# Nanobody design against a Vta1/callose synthase N-terminal domain-containing protein

The target is a Vta1/callose synthase N-terminal domain-containing protein from sordariomyceta.

Target sequence: MASQIPPKLKTADLTRFIIKAAQLEKAKPVISYWCEYWIVNQILSKGLHTGDAETLQYTTTLMEKLERV

Starting nanobody, numbered sequentially along the chain: EVQLVESGGGLVQAGGSLRLSCAASGFTFDNRSVTWYRQAPGKEREWVAAIDDAGYLHYADSVKGRFTISRDNSKNTVYLQMNSLKPEDTAVYYCNVIAEIAPGVYSMYWGQGTQVTVSS

Folding the sequences together gives this model.
């Protein structure tokens, strides 16, 4: 997830949160889950996916991951 | 209750065409991101095409120029027109929608899929 961060999300200053959620995944999985859910909300509420297929695909993949938990 | 139903799949020879439909009930496709995915046996699910919430159209490189996604809001249906089909397009095709189910709360829904088989 962290190694495939869309450029649109880097410009929107979401990289640090994405990386932090990934770092917490094993040790603090509940915190990581809600951080990733917050990231999805930021993408969708700010419309960062609009006009950007890479960001839309990233968001869908992250949402699918979160639904499996 | 949100439901998505795909249809229009079938068996077709290489070079042929199919039109897939994804009909929605329990919500409208207006201003929603709707995406087609496909999954061949033994492979991971692959992103194919999307019409996003502003109406922009997006395609995977493997299908550009051959597939066209469109939306008909009067029928609450999204279409995937597939031309120049190849055996590697053989897969179960799924439609997917992202919906805001409450302010700031988003959910994602999948259909059950429609089989597309392209013979050589």
């Amino acid at each position: 997830m962290a190694s495939q961060i869309p450029p649109k999300l880097k410009t929107a200053d979401l990289t640090r949160f994405i990386i932090k959620a990934a770092q917490l995944e094993k040790a603090k999985p509940v915190i990581s889950y809600w951080c990733e859910y917050w990231i999805v909300n930021q993408i969708l509420s700010k419309g960062l996916h609009t006009g950007d297929a890479e960001t839309l695909q990233y968001t869908t993949t992250l949402m699918e991951k979160l639904e499996r938990v | 209750e949100v439901q998505l139903v795909e249809s229009g799949g079938g068996l077709v020879q290489a070079g042929g065409s199919l039109r897939l439909s994804c009909a929605a009930s329990g919500f409208t496709f207006d201003n929603r991101s709707v995406t087609w995915y496909r999954q061949a046996p033994g492979k991971e699910r692959e992103w194919v095409a999307a019409i996003d919430d502003a109406g922009y159209l997006h395609y995977a490189d493997s299908v550009k120029g051959r597939f066209t996604i469109s939306r008909d809001n009067s029928k609450n249906t999204v279409y995937l027109q597939m031309n120049s089909l190849k055996p590697e397009d053989t897969a179960v095709y799924y439609c997917n929608v992202i919906a805001e189910i409450a302010p700031g709360v988003y959910s994602m829904y999948w259909g059950q899929g429609t089989q597309v088989t392209v013979s050589s």

All structures and effects on binding here are computed rather than measured, and may be mistaken.

## CDR2 and the flank of CDR3

Problem: The binder's D53, in CDR2, hydrogen-bonds to H49 and T50 in a target loop and rests against that histidine. What does D53Y do?

Solution: It is predicted to diminish binding, so the starting sequence remains the best design so far. No reliable pose emerges. A bulky ring may fit poorly where a short polar side chain meets the loop.

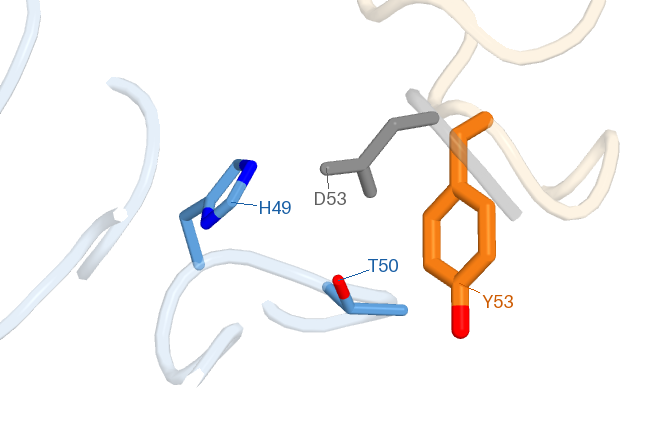
D53Y beside target H49 and T50, with the old side chain in gray, the new one in orange and target residues in blue. The close-ups each come from a single predicted structure, whose polar contacts are dashed; the text follows the consensus of the predictions, so the two can differ.

Problem: S107, in the binder's CDR3, only grazes the target's helical M63 and E67. How does S107V fare?

Solution: Predicted binding is about the same, and serine stays. Valine merely brushes target M63, probably too lightly for its hydrophobic surface to matter.

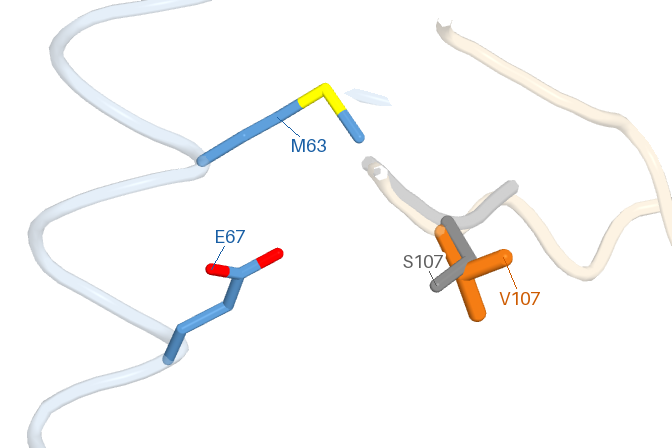
S107V near target M63 and E67.

Problem: What if the same binder serine, at the fringe of target M63 and E67, receives the polar replacement S107N?

Solution: The model again sees no real difference, and serine is retained. Asparagine also just skims target M63, suggesting that this position contributes little.

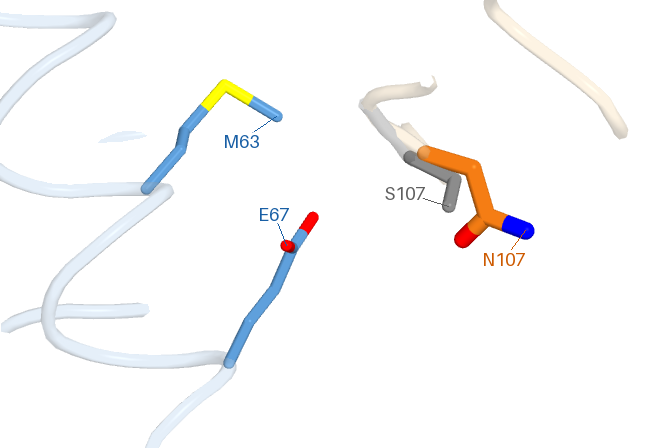
S107N near target M63 and E67.

## Contacts with the target's loop and helices

Problem: The binder's S33, in CDR1, lightly touches target H49 and L56, while its D53 hydrogen-bonds to target H49 and T50. What comes of S33R + D53E?

Solution: The pair is computed to be unfavorable and is dropped. The model cannot place this binder with confidence. Both side chains grow longer and may crowd the target loop, but their effects cannot be separated.

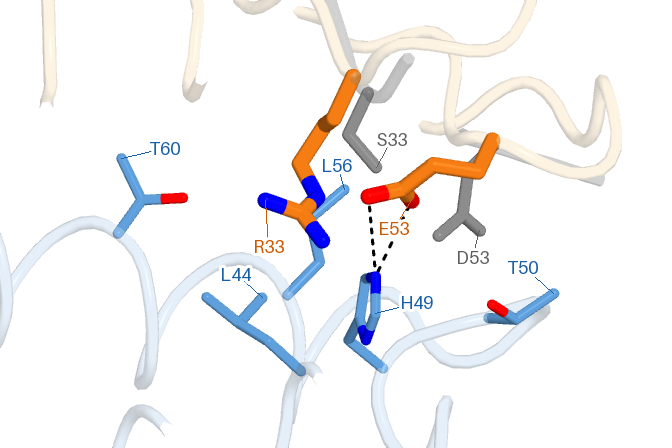
S33R + D53E with target L44, H49, T50, L56 and T60.

Problem: The binder's Y56, in CDR2, lies against target T50 and G51, and its I98, in CDR3, against target L44 and M63. How does Y56R + I98L compare?

Solution: It brings a large predicted loss, with no dependable pose, and is discarded. Arginine puts a charge on an uncharged stretch of loop, and leucine changes the branching at a hydrophobic contact. Either or both could be responsible.

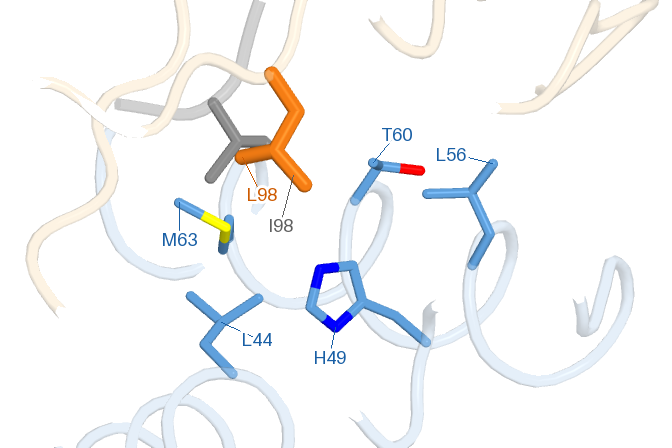
I98L with target L44, H49, L56, T60 and M63.

Problem: In CDR3, the binder's G104 makes a backbone hydrogen bond to target N41. Does G104A change anything?

Solution: The computed effect is neutral, so glycine stays. Alanine keeps the bond, plausibly because it needs no particular side chain. The binder's framework Y37 also gains a hydrogen bond to target T60, without evident benefit.

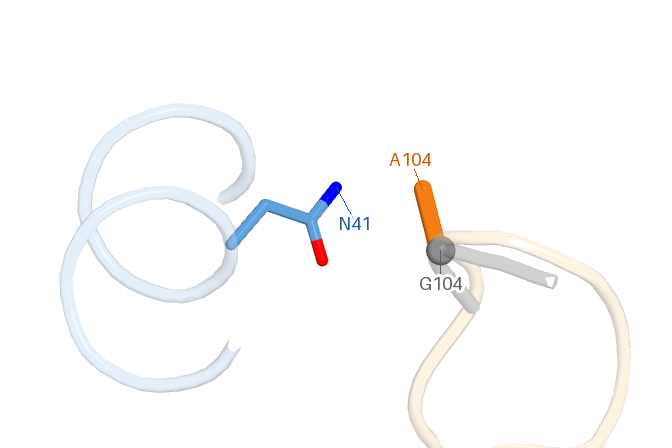
G104A beside target N41.

Problem: The binder's D52, in CDR2, sits against target T50 and hydrogen-bonds to the backbone of target G51, while its G104 bonds to target N41. What follows from D52S + G104S?

Solution: This variant is less likely to bind, by the model, and is set aside without a trustworthy pose. Serine may be a poor substitute for aspartate at the target's backbone, though the trial does not isolate that replacement.

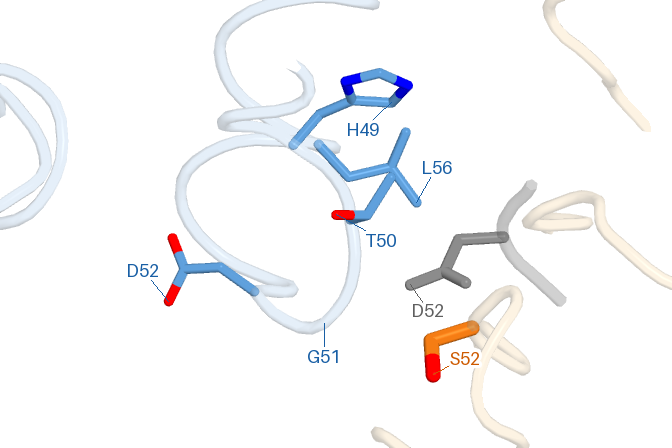
D52S with target H49, T50, G51, D52 and L56.

## Position 108 and CDR2

Problem: The binder's M108, in CDR3, lies along a target helix, touching T60, M63, E64 and E67. What is the effect of M108L?

Solution: It is predicted to boost binding, and the variant becomes the best design so far. Leucine still covers target T60, M63 and E64, and a backbone hydrogen bond to target E67 appears. The binder's S33 also settles against target L56. A shorter, less flexible hydrophobic side chain may let CDR3 sit more snugly on the helix.

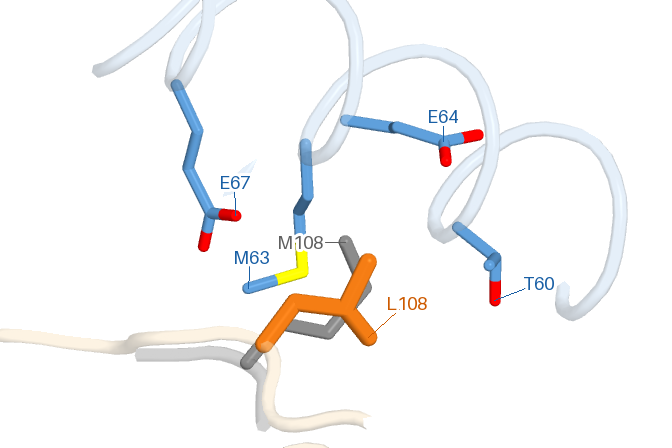
M108L against target T60, M63, E64 and E67.

Problem: The binder's D53 now touches and hydrogen-bonds to target H49. Its H58, also in CDR2, contacts target G51, D52 and A53. How does D53N + H58L do?

Solution: The result is a predicted gain, and both replacements are carried forward. The binder's N53 hydrogen-bonds to target H49 and T50. Its L58 rests on target G51 and A53 but leaves target D52, and its S33 loses the packing against target L56. Asparagine offers both a donor and an acceptor, and leucine suits a small nonpolar patch, but neither can be credited alone.

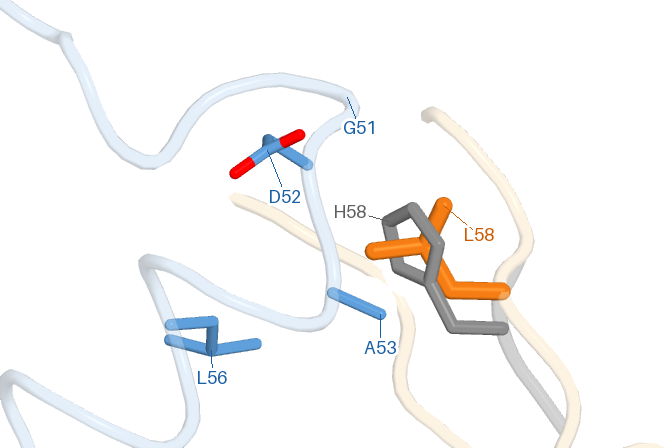
H58L with target G51, D52, A53 and L56.

Problem: The binder's Y56 covers target T50 and G51. Its L108 contacts target T60, M63 and E64, with a backbone bond to target E67. What happens with Y56E + L108P?

Solution: The combination is computed to be strongly unfavorable, yields no credible pose and is not kept. Proline lacks a backbone NH and restricts the chain, while glutamate replaces a packing surface with a charge. Their shares of the loss are unknown.

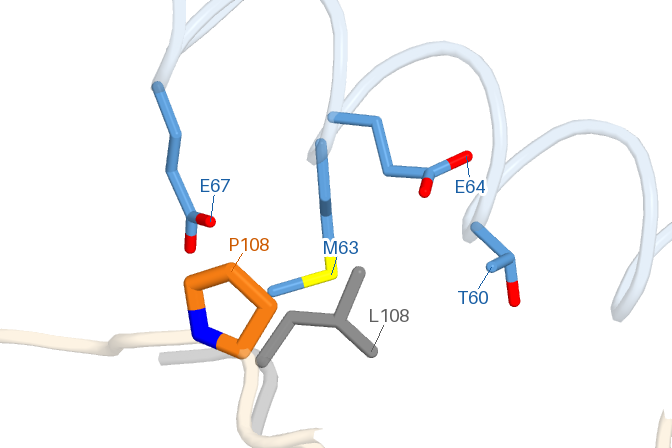
L108P with target T60, M63, E64 and E67, the variant laid onto the earlier design's pose.

## CDR1

Problem: The binder's V34 has no consistent contact with the target. Does V34S matter?

Solution: By the model, the variant is more likely to bind, making it the best design so far. Serine has no consistent target contact either, so the contacts do not explain the gain. An indirect effect on the shape of CDR1 is possible.

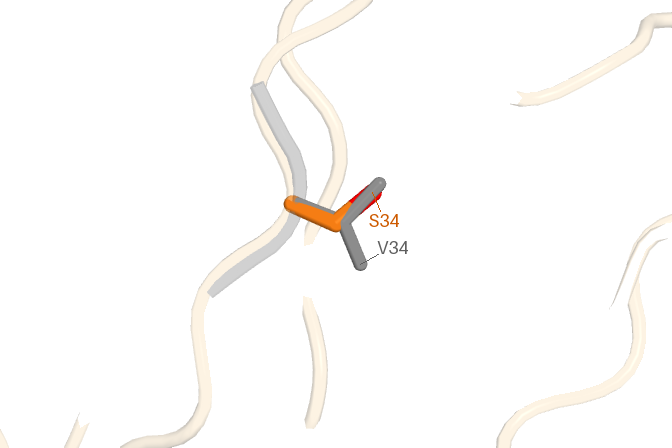
V34S, with no target residue near enough to be drawn.

Problem: Next door, the binder's T35 just reaches the target's helical L56. What does T35Y bring?

Solution: It is predicted to diminish binding sharply, so threonine stays. Tyrosine does pack against target L56, and the binder's Y37 gains a hydrogen bond to target T60, but the binder's N53 loses its bond to target H49. The ring may wedge the partners out of alignment, showing that added contact need not help.

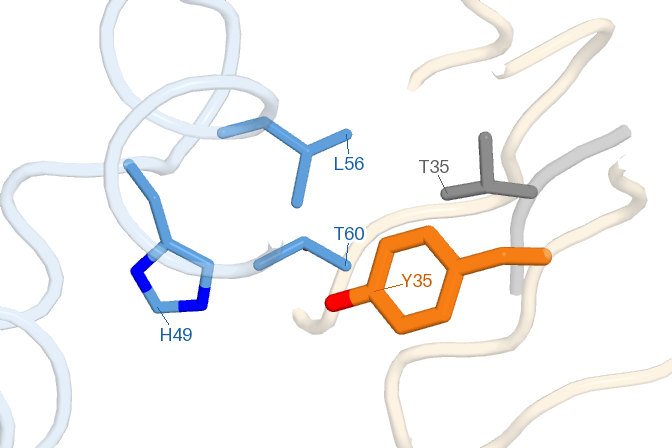
T35Y with target H49, L56 and T60.

Problem: The binder's S33 makes only glancing contact with target H49 and L56. How does S33N compare with the best design so far?

Solution: The replacement is computed to be favorable and is adopted. Asparagine hydrogen-bonds to target H49, probably because its amide reaches farther than serine's hydroxyl. The binder's A54 now packs against target T50 and its I98 against target T60, although its N53 gives up the bond to target T50.

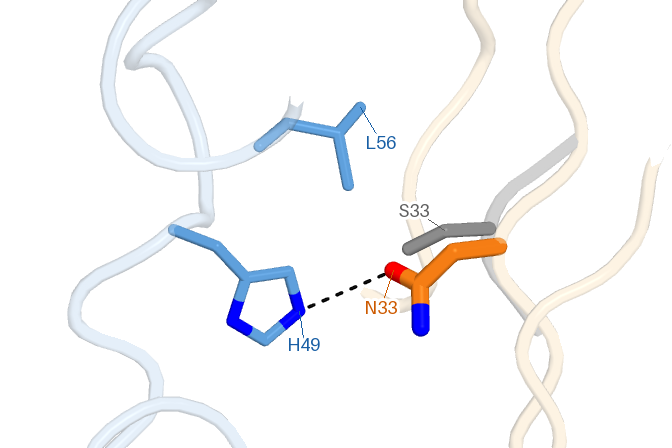
S33N beside target H49 and L56.

## Side chains and backbone in CDR2 and CDR3

Problem: The binder's L58 rests on target G51 and A53. What is the result of L58P?

Solution: A large loss is predicted, and leucine is retained. Proline keeps only the contact with target A53. The binder's N33 gains packing against target L56 and its N53 a bond to target T50, but its D52 and A54 stop packing against target T50, and its I98 leaves target T60. Proline probably distorts the strand that supports CDR2.

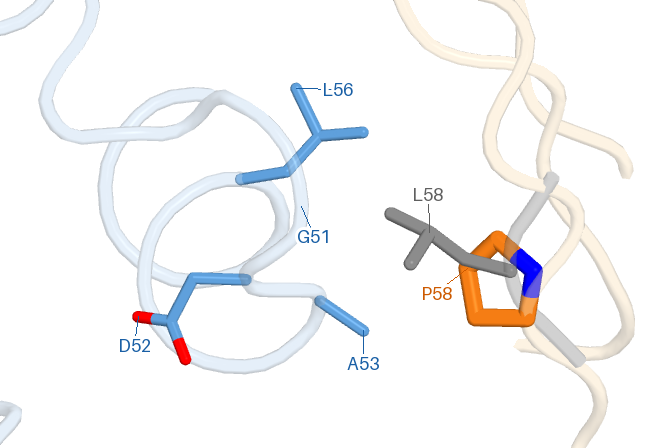
L58P with target G51, D52, A53 and L56.

Problem: In CDR3, the binder's Y106 leans on the target's helical N41 and L44. How does Y106G fare?

Solution: The model rates it much less likely to bind, so tyrosine stays. Glycine scarcely reaches target L44 and M63. The binder's E100 takes up contact with target L44 as its I98 loses it. The binder's N53 also loses its bond to target H49, and its A54 leaves target T50. Removing the ring likely uncovers a hydrophobic patch and loosens CDR3.

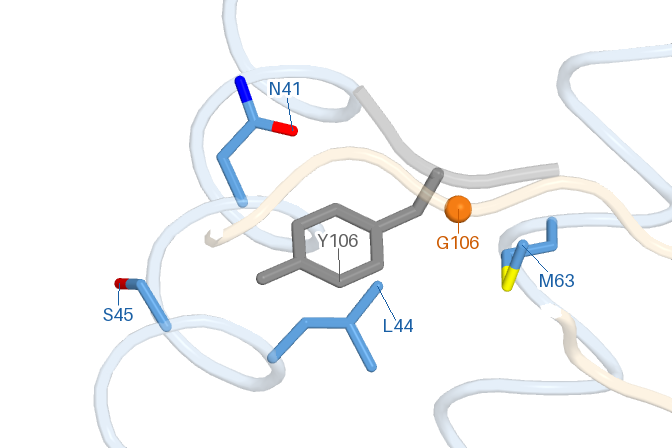
Y106G with target N41, L44, S45 and M63.

Problem: The binder's Y56 lies over target T50 and G51. What does Y56I alone do?

Solution: Predicted binding is essentially unchanged, and tyrosine remains. Isoleucine touches only target G51, which suggests that nonpolar bulk can serve here without an aromatic ring.

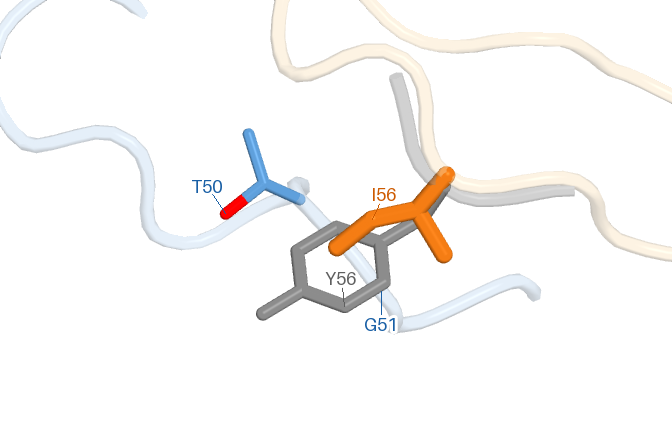
Y56I beside target T50 and G51.

Problem: The binder's G104 still makes its backbone bond to target N41. What does G104A do in the present background?

Solution: Once more the computed effect is neutral, and glycine is kept. The bond persists, so the added methyl group appears to be tolerated without contributing.

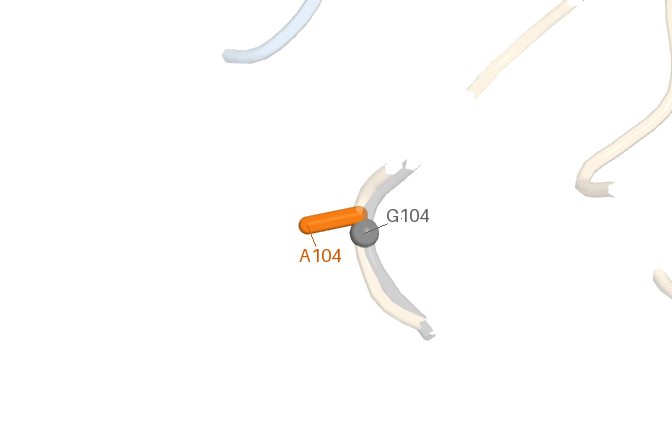
G104A, with no target residue close enough to appear.

Problem: The binder's N53 hydrogen-bonds to target H49. Its L108 covers target T60, M63 and E64 and bonds through its backbone to target E67. What comes of N53F + L108Q?

Solution: The pair is predicted to diminish binding greatly and is rejected. Phenylalanine touches target H49 without a hydrogen bond. Glutamine bonds to target E67 but packs only against target M63, and the binder's A54 leaves target T50. Lost polar pairing and lost hydrophobic cover may both contribute.

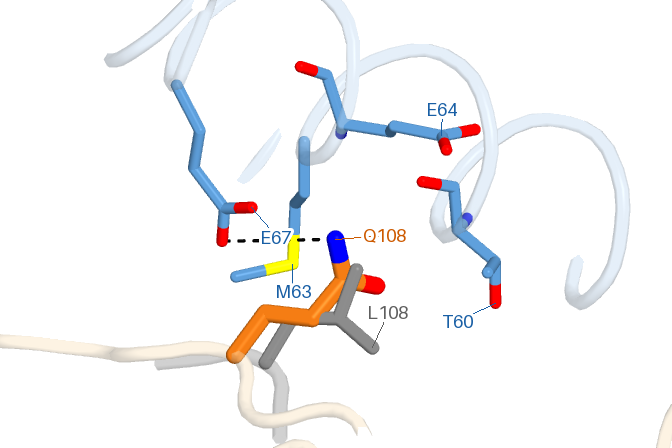
L108Q with target T60, M63, E64 and E67.

Problem: The binder's D52 rests on target T50 and hydrogen-bonds to the backbone of target G51. What follows from D52N, which keeps the size but removes the charge?

Solution: It is computed to be strongly unfavorable, so aspartate stays. The binder adopts a different pose, with its N52 hydrogen-bonding to target Y33 and packing against target Y33 and W34. The carboxylate, a strong hydrogen-bond acceptor, may be what secures CDR2 to the target loop.

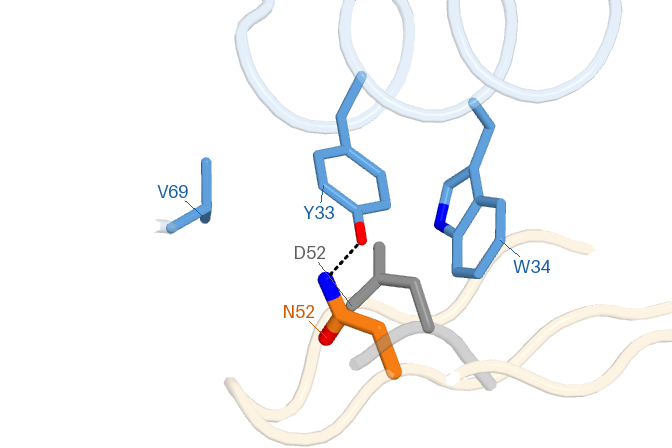
D52N with target Y33, W34 and V69, the old binder laid onto the new pose.

## The overall best design

The best design carries S33N + V34S + D53N + H58L + M108L. It shows a large predicted gain over the start, and its interface is modelled with confidence.

Final sequence: EVQLVESGGGLVQAGGSLRLSCAASGFTFDNRNSTWYRQAPGKEREWVAAIDNAGYLLYADSVKGRFTISRDNSKNTVYLQMNSLKPEDTAVYYCNVIAEIAPGVYSLYWGQGTQVTVSS

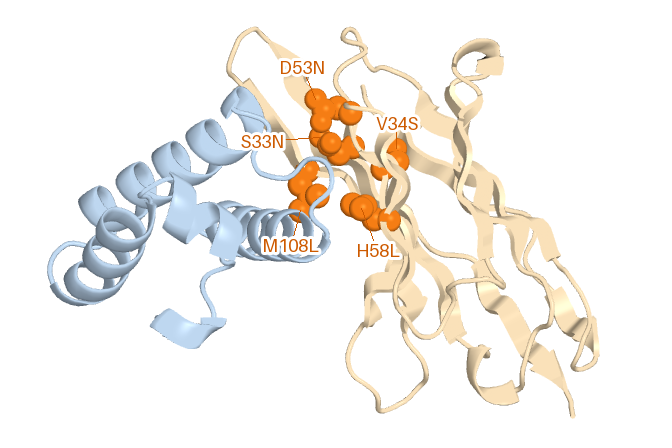
The whole final complex, with the target in pale blue, the binder in pale orange and side chains that differ from the start as orange spheres.

## What this target wants from a binder

At the target loop from H49 to G51, the predictions favor short polar side chains: aspartate at binder position 52 for the backbone of target G51, and asparagines at 33 and 53 for target H49. Beside them, they favor nonpolar bulk, with tyrosine or isoleucine at binder position 56 and leucine at 58. The gains at 53 and 58 are seen only together, and the benefit of serine at 34 is unexplained.

On the target's helices, the predictions favor hydrophobic cover from CDR3: I98 against target L44, T60 and M63, Y106 against target N41 and L44, and L108 along target T60, M63 and E64. The binder's framework supports this, though no trial replaces these residues. Its Y37 meets target T60, its W47 meets target A53 and Q57, its R45 forms a salt bridge with target E64, and its W110 hydrogen-bonds to that same glutamate. Binder positions 104 and 107 tolerate the modest replacements tried singly.

The predictions argue against tyrosine at binder positions 35 and 53, proline at 58, glycine at 106 and removing the charge at 52. Arginine at 33, glutamate or phenylalanine at 53, charges at 56, leucine at 98, serine at 104, and proline or glutamine at 108 also look risky, but they appear only in paired replacements.